# Fitting a nanobody to a phage connector protein

How does a binder grip a surface that is part oily and part polar? Aromatic and aliphatic side chains favor being covered, while amides, acids and exposed backbone need hydrogen-bond partners to replace any water they lose. Both kinds of chemistry share one site on a phage gp6-like head-tail connector protein from an uncultured archaeon. Every structure here is computed, and every verdict on binding comes from a prediction rather than a measurement.

The target: MATIFNTPQDVERAIAVIEWSRQYMEMNQAHISKIEYVQASLLLLRRAAGTTADLPEDRAQLVASTLKNCIKFHDLNSAEPIDPAWVSSLPALQGVRADWF

The starting nanobody: QVQLQESGGGLVAAGGSLRLSCAASGNLFHVVFHGWYRQAPGKERELVASINRRDITNYADSVKGRFTISRDNAKNTVYLAMASLKPEDTAVYYCAALTLPSPRAPASERKPYLYWGQGTQVTVSS

Folding the sequences together gives this model.
Amino acid sequence: MATIFNTPQDVERAIAVIEWSRQYMEMNQAHISKIEYVQASLLLLRRAAGTTADLPEDRAQLVASTLKNCIKFHDLNSAEPIDPAWVSSLPALQGVRADWF
Amino acid sequence: QVQLQESGGGLVAAGGSLRLSCAASGNLFHVVFHGWYRQAPGKERELVASINRRDITNYADSVKGRFTISRDNAKNTVYLAMASLKPEDTAVYYCAALTLPSPRAPASERKPYLYWGQGTQVTVSS
Repeated sequence: MATIFNTPQDVERAIAVIEWSRQYMEMNQAHISKIEYVQASLLLLRRAAGTTADLPEDRAQLVASTLKNCIKFHDLNSAEPIDPAWVSSLPALQGVRADWF
Repeated sequence: QVQLQESGGGLVAAGGSLRLSCAASGNLFHVVFHGWYRQAPGKERELVASINRRDITNYADSVKGRFTISRDNAKNTVYLAMASLKPEDTAVYYCAALTLPSPRAPASERKPYLYWGQGTQVTVSS
């Protein structure tokens, strides 16, 4: 099991960021090859809502990779970036590659 | 909150060309992409082309290589250049803008919203 987030609020924020990318992909029919990872990560996090999302290592890797890529995707496509201080505070994102986009 | 006005539709012979324009106004802060959709009689409205804030484009398979979406950020205007037109391209063409609110907004306020223009008729005669 791996600890991904510091607080349950981090889990809720991660859900919102990943959902943002899912809605964009659905409405624009873009990056469909990534939609299954996005959907799987949302399922895992929604089931873990109200917790810090303590997950098996392989699923923690999926969620961390998905989140970091969705942060990058959001920042490339939005007028306002995700708070860099929040992103820096997440231990699960250290060393994760964000190369989907 | 977002207003869109299309222009440039009309009647054109098969093999011909047409350029549609879409002027956007209002609060464009949360617009993440613009698109062109079309609706032929008896069919559902379908995405034809889209362009995002970084000028990355996407096209329906039926129009790839024939249609080009572009924009002029200084004029808040999006264009659809249509070439090699076929009778099956006959439809009402709608300009659209997708707004996608910040992930920091409350969950009840994070719904995507698709704004539409009034549409412009394109008719391709055989």

Numbering runs sequentially along each chain, without an antibody numbering scheme. Each candidate carries one mutation in the nanobody and is compared with the working design, the best so far.

## CDR2 beside the target's Asn77

What happens with leucine in place of Asn52? The modelled interaction gets much weaker, and the starting sequence remains the working design. The asparagine hydrogen-bonds to the target's Tyr24 and Asn77, whereas with leucine no reliable binding pose emerges. Leucine is similar in size but cannot make those bonds, which suggests that polarity matters here.

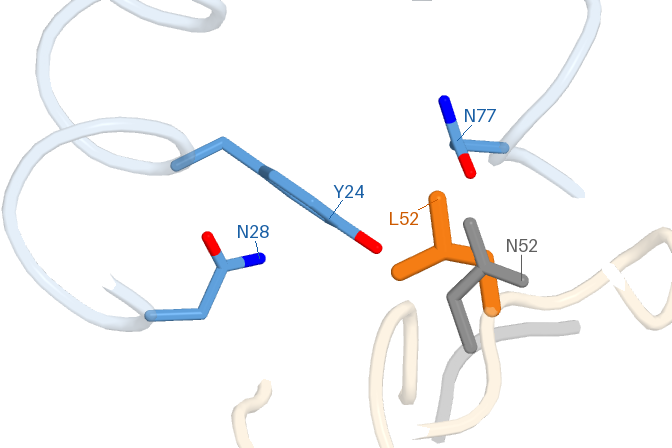
Leucine in place of Asn52 near the target's Tyr24, Asn28 and Asn77, with the old side chain gray, the new one orange and target residues blue. Each close-up shows one of several predicted models, with close polar atoms joined by dashes; the description keeps to bonds found in a majority of the models.

## CDR3 across the helical face

How does phenylalanine in place of Leu98 fare? It makes the modelled interaction stronger and joins the working design. Leucine rests against the target's Met27, and the ring keeps that contact while also reaching Gln23. A broader nonpolar face probably covers this stretch of helix more fully.

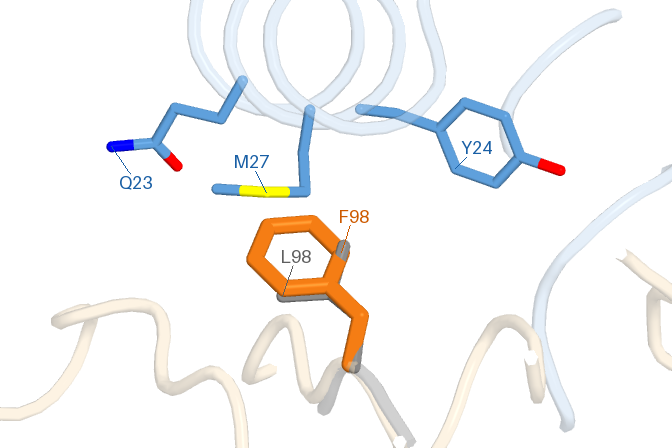
Phenylalanine in place of Leu98, with the target's Gln23, Tyr24 and Met27.

What about glycine in place of Pro103? The modelled interaction is far weaker, so proline stays. Its ring nestles among the target's Ala16, Val17, Trp20 and His74. Glycine trades all that for a backbone-to-backbone hydrogen bond with the target's Glu80, and contacts shift elsewhere too. Losing both nonpolar bulk and loop stiffness is the likely cost.

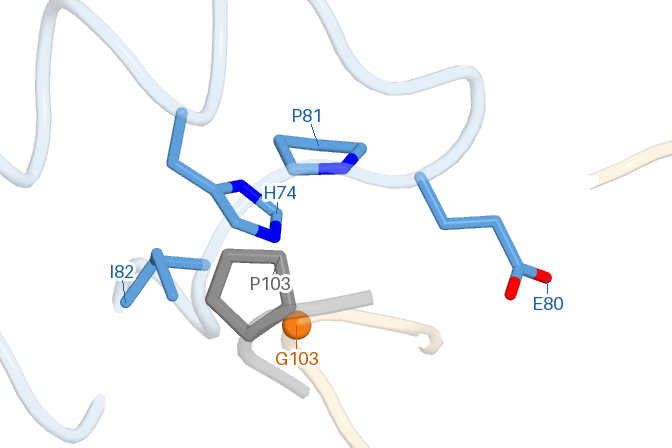
Glycine in place of Pro103, with the old binder overlaid on the new pose and the target's His74, Glu80, Pro81 and Ile82 drawn.

## CDR1 and the region around the target's Glu80

Does arginine in place of Phe29 make a difference? The modelled interaction holds about steady, and the mutation is not kept. Phenylalanine in this CDR1 position lies against the target's Ala79 and Glu80, while arginine forms a salt bridge with Glu80. The charge pair seems to be worth about as much as the packing it replaces.

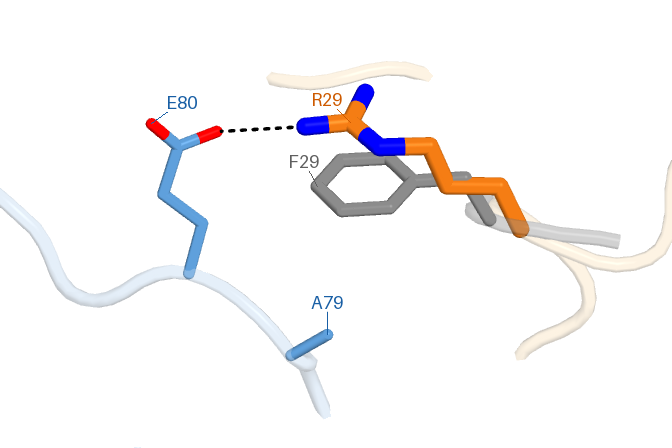
Arginine in place of Phe29, beside the target's Ala79 and Glu80.

And serine in place of Val32, further along CDR1? Here the modelled interaction gets weaker, so valine remains. Both side chains touch the target's Trp20 and Tyr24, so a change of partners is not the explanation. A small hydroxyl group is probably a poorer neighbor for these aromatic rings than valine's branched hydrocarbon.

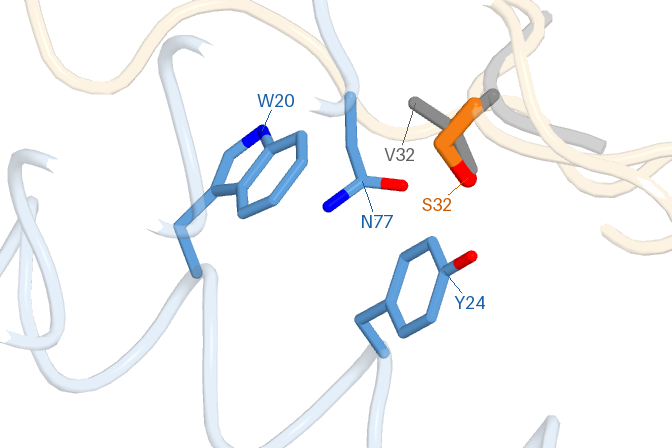
Serine in place of Val32, with the target's Trp20, Tyr24 and Asn77.

What does serine in place of Arg104 do? The modelled interaction gets stronger, and this CDR3 mutation is carried forward. Arginine makes a salt bridge with the target's Glu80 and a hydrogen bond to the backbone of Pro81, while serine has no persistent contact with the target. The contacts do not explain the gain, though holding a long, charged side chain in position may cost more than those bonds return.

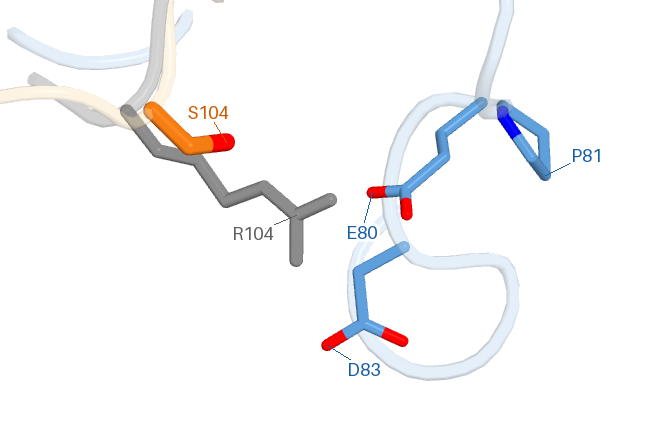
Serine in place of Arg104, near the target's Glu80, Pro81 and Asp83.

With Ser104 present, how does arginine in place of Phe29 compare? Again the modelled interaction is essentially unchanged, and phenylalanine stays. Packing against the target's Ala79 and Glu80 once more gives way to a salt bridge with Glu80. Competition from the nanobody's Arg104 therefore seems unlikely to explain the earlier tie.

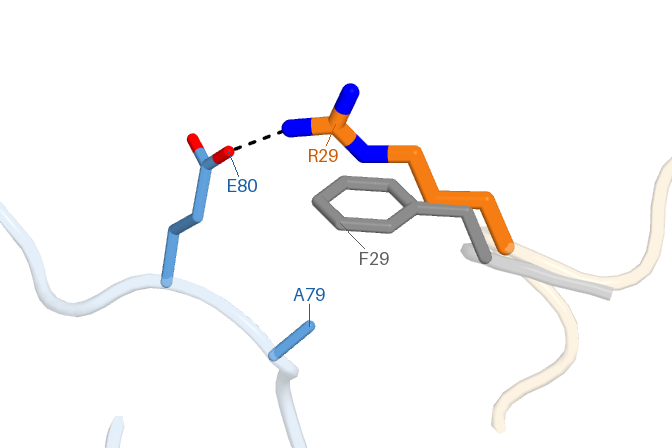
Arginine in place of Phe29, shown with the target's Ala79 and Glu80.

## The edge by the target's Asn28

What follows from serine in place of Asn58 in CDR2? A stronger modelled interaction, which brings Ser58 into the working design. Asparagine only grazes the target's Asn28 and Gln29, and serine only brushes Ala30.

The clearer changes lie elsewhere. The nanobody's Val32 and Asn52 settle against the target's Asn77, and framework residue Leu47 meets the target's Asn28. Meanwhile Asn52 loses its hydrogen bond to the target's Tyr24, and the nanobody's Arg110 eases away from Ala16. The smaller side chain may let the surfaces seat differently, but no single contact clearly accounts for the gain.

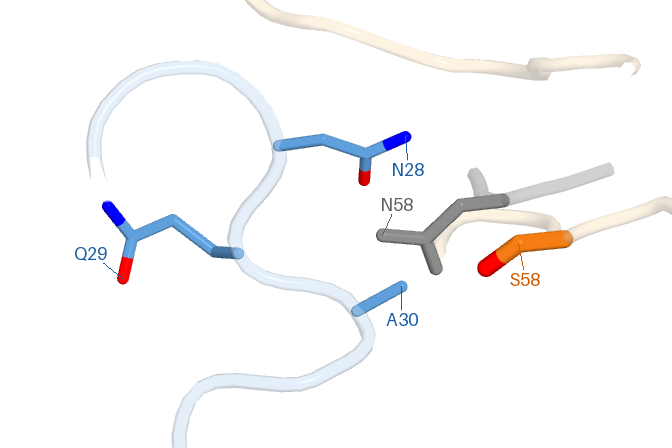
Serine in place of Asn58, with the target's Asn28, Gln29 and Ala30.

## CDR3 around the target's Trp20

What is the effect of glutamate in place of Leu100? The modelled interaction becomes much weaker, and the candidate is dropped. Leucine lies across the target's Trp20, Gln23 and Tyr24, with its backbone hydrogen-bonded to Trp20. With glutamate the pose shifts, and the residue ends up by the target's Ser78 and Ala79, bonding to the backbone of Ala79 and Glu80. Burying a charge against aromatic rings is costly, which may drive the move.

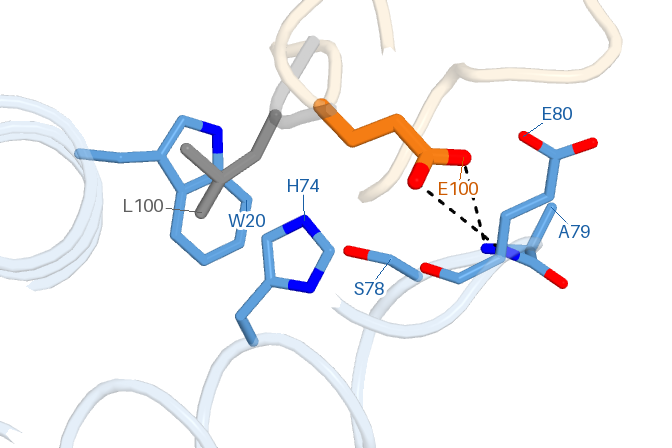
Glutamate in place of Leu100, with the old binder overlaid on the new pose and the target's Trp20, His74, Ser78, Ala79 and Glu80 drawn.

How about methionine in place of Pro103? This gives a weaker modelled interaction, so proline is retained. Both residues touch the target's Ala16, Val17, Trp20, His74 and Ile82, but with methionine the backbone of the nanobody's Leu100 loses its bond to Trp20, and new hydrogen bonds elsewhere do not compensate. The drop is smaller than glycine's was, suggesting that nonpolar bulk does part of the job and proline's rigidity adds to it.

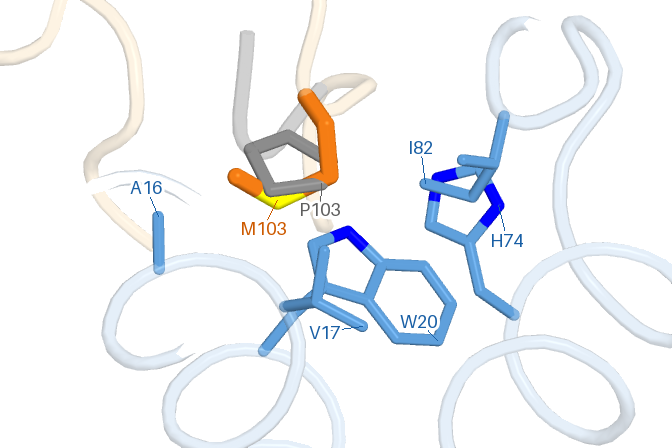
Methionine in place of Pro103, among the target's Ala16, Val17, Trp20, His74 and Ile82.

## CDR2 against the target's Leu76

What changes with proline in place of Arg54? The modelled interaction stays about level, and the working design keeps arginine. Arginine hydrogen-bonds to the backbone of the target's Asp75 and leans on Leu76, while proline gives up the bond and touches Leu76 and Asn77. The nanobody's Asn52 regains its bond to the target's Tyr24 as some packing elsewhere is lost, so the changes may roughly cancel.

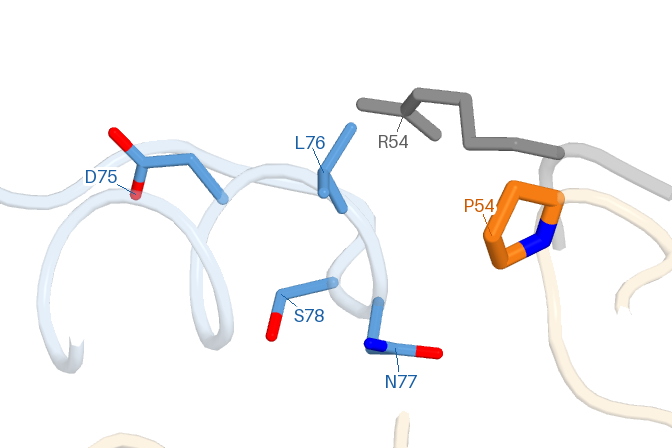
Proline in place of Arg54, with the target's Asp75, Leu76, Asn77 and Ser78.

## CDR3 along the target's Gln23 and Met27

What comes of tryptophan in place of Leu114? The modelled interaction gets weaker, and leucine is kept. Either residue contacts the target's Met27, so the larger ring finds no new partner. Although the nanobody's Asn52 recovers its bond to the target's Tyr24, packing against the target's Asn28 and Asn77 is lost. The extra bulk may nudge the binder out of its seat.

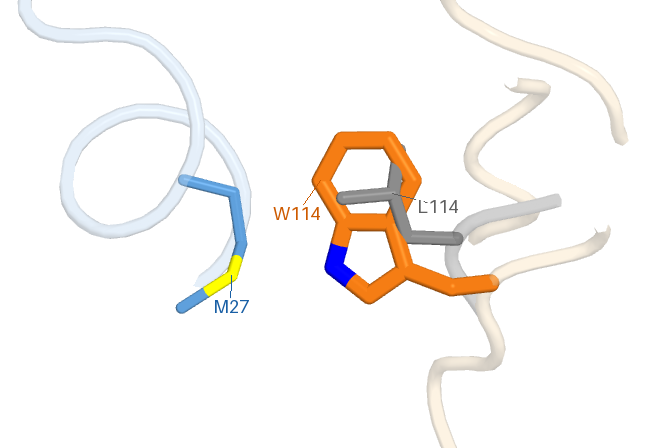
Tryptophan in place of Leu114, next to the target's Met27.

How does phenylalanine in place of Leu100 compare? The modelled interaction is far weaker, leaving the working design as it is. The ring still touches the target's Trp20 and Gln23, but leucine's contact with Tyr24 and its backbone bond to Trp20 both disappear, and the nanobody's Phe98 meets Tyr24 instead. Taken with the glutamate result, this suggests that the spot needs a particular shape as well as nonpolar character.

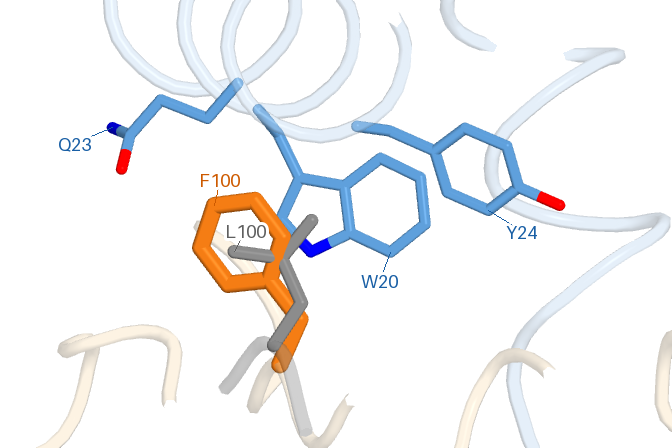
Phenylalanine in place of Leu100, with the target's Trp20, Gln23 and Tyr24.

Does histidine in place of Arg110 matter? The modelled interaction hardly changes, and the mutation is left behind. Arginine only skims the target's Ala16 and Gln23, and histidine makes no lasting contact, as befits a peripheral position. The backbone bond from the nanobody's Leu100 to the target's Trp20 also disappears, so its loss alone probably does not explain the earlier declines.

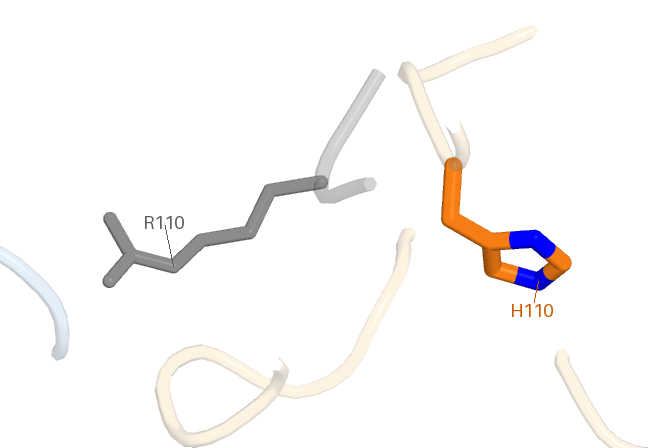
Histidine in place of Arg110, with the old binder overlaid on the new pose and no target residue near enough to draw.

## CDR2 along the target's Asn77 to Ala79

What happens with methionine in place of Arg53? The modelled interaction turns weaker, so arginine stays. It lies along the target's Asn77, Ser78 and Ala79, whereas methionine holds no stable contact. The nanobody's Phe29 also slips off Ala79, and its Val32 off Asn77. A long side chain with a water-friendly tip may suit this polar stretch and help position CDR1.

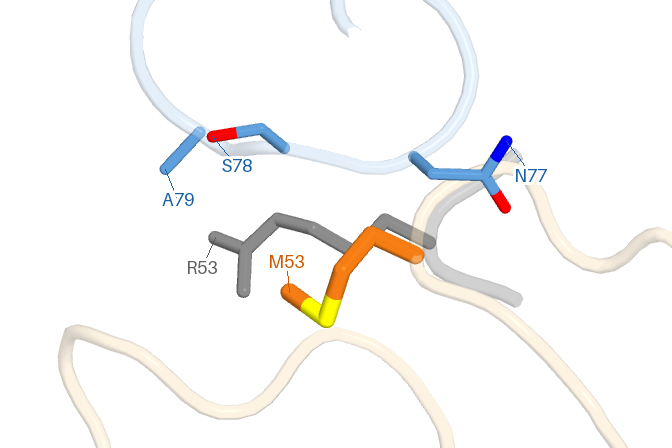
Methionine in place of Arg53, near the target's Asn77, Ser78 and Ala79.

And tyrosine in place of Asn52? The result is a much weaker modelled interaction, and asparagine remains. In the working design it sits against the target's Asn77, hydrogen-bonding to that residue and to the backbone of Leu76. Tyrosine makes neither bond and lies against the target's Tyr24 and Asn28, while the nanobody's Val32, Phe33 and Leu47 lose contacts. Like leucine, it apparently cannot stand in for a compact amide.

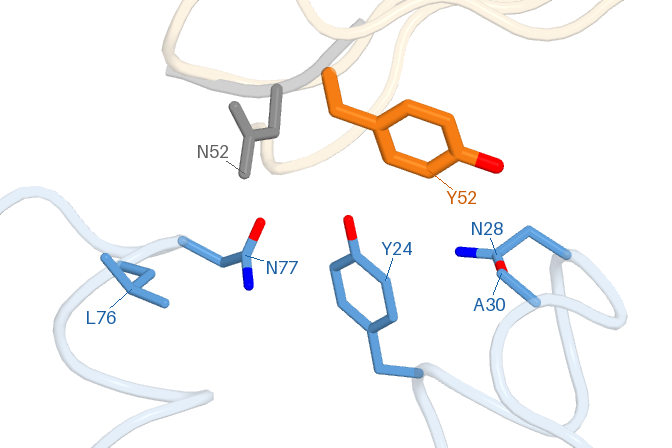
Tyrosine in place of Asn52, with the target's Tyr24, Asn28, Ala30, Leu76 and Asn77.

## The whole interface

The best design combines phenylalanine in place of Leu98, serine in place of Arg104 and serine in place of Asn58. Its modelled interaction is much stronger than that of the start, and its interface is predicted with confidence.

Its sequence: QVQLQESGGGLVAAGGSLRLSCAASGNLFHVVFHGWYRQAPGKERELVASINRRDITSYADSVKGRFTISRDNAKNTVYLAMASLKPEDTAVYYCAAFTLPSPSAPASERKPYLYWGQGTQVTVSS

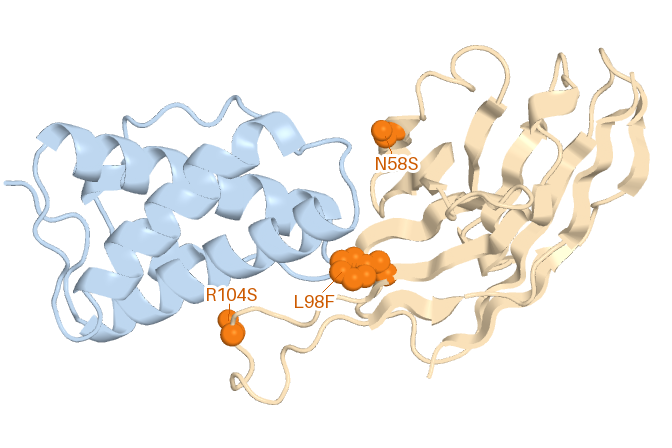
The final complex, with the target pale blue, the binder pale orange and the side chains that differ from the start as orange spheres.

## What this target wants

The predictions favor well-fitted nonpolar side chains over the target's helical face. On the nanobody, that means leucine at 100 and valine at 32 against the target's Trp20 and Tyr24, proline at 103 in the patch around Trp20 and His74, and phenylalanine at 98 with leucine at 114 over Met27.

Around the target's Asn77, they favor polar partners: a compact, hydrogen-bonding asparagine at binder position 52 and an arginine at 53. Small serines are preferred at 58 and 104, while positions 29, 54 and 110 tolerate the alternatives tried.

The predictions argue against replacing the amide at 52, putting charge or an aromatic ring at 100, loosening the loop at 103, making 32 polar or enlarging 114. A salt bridge to the target's Glu80 brings no predicted advantage from either position examined, so a close fit appears to count for more here than pairing charges.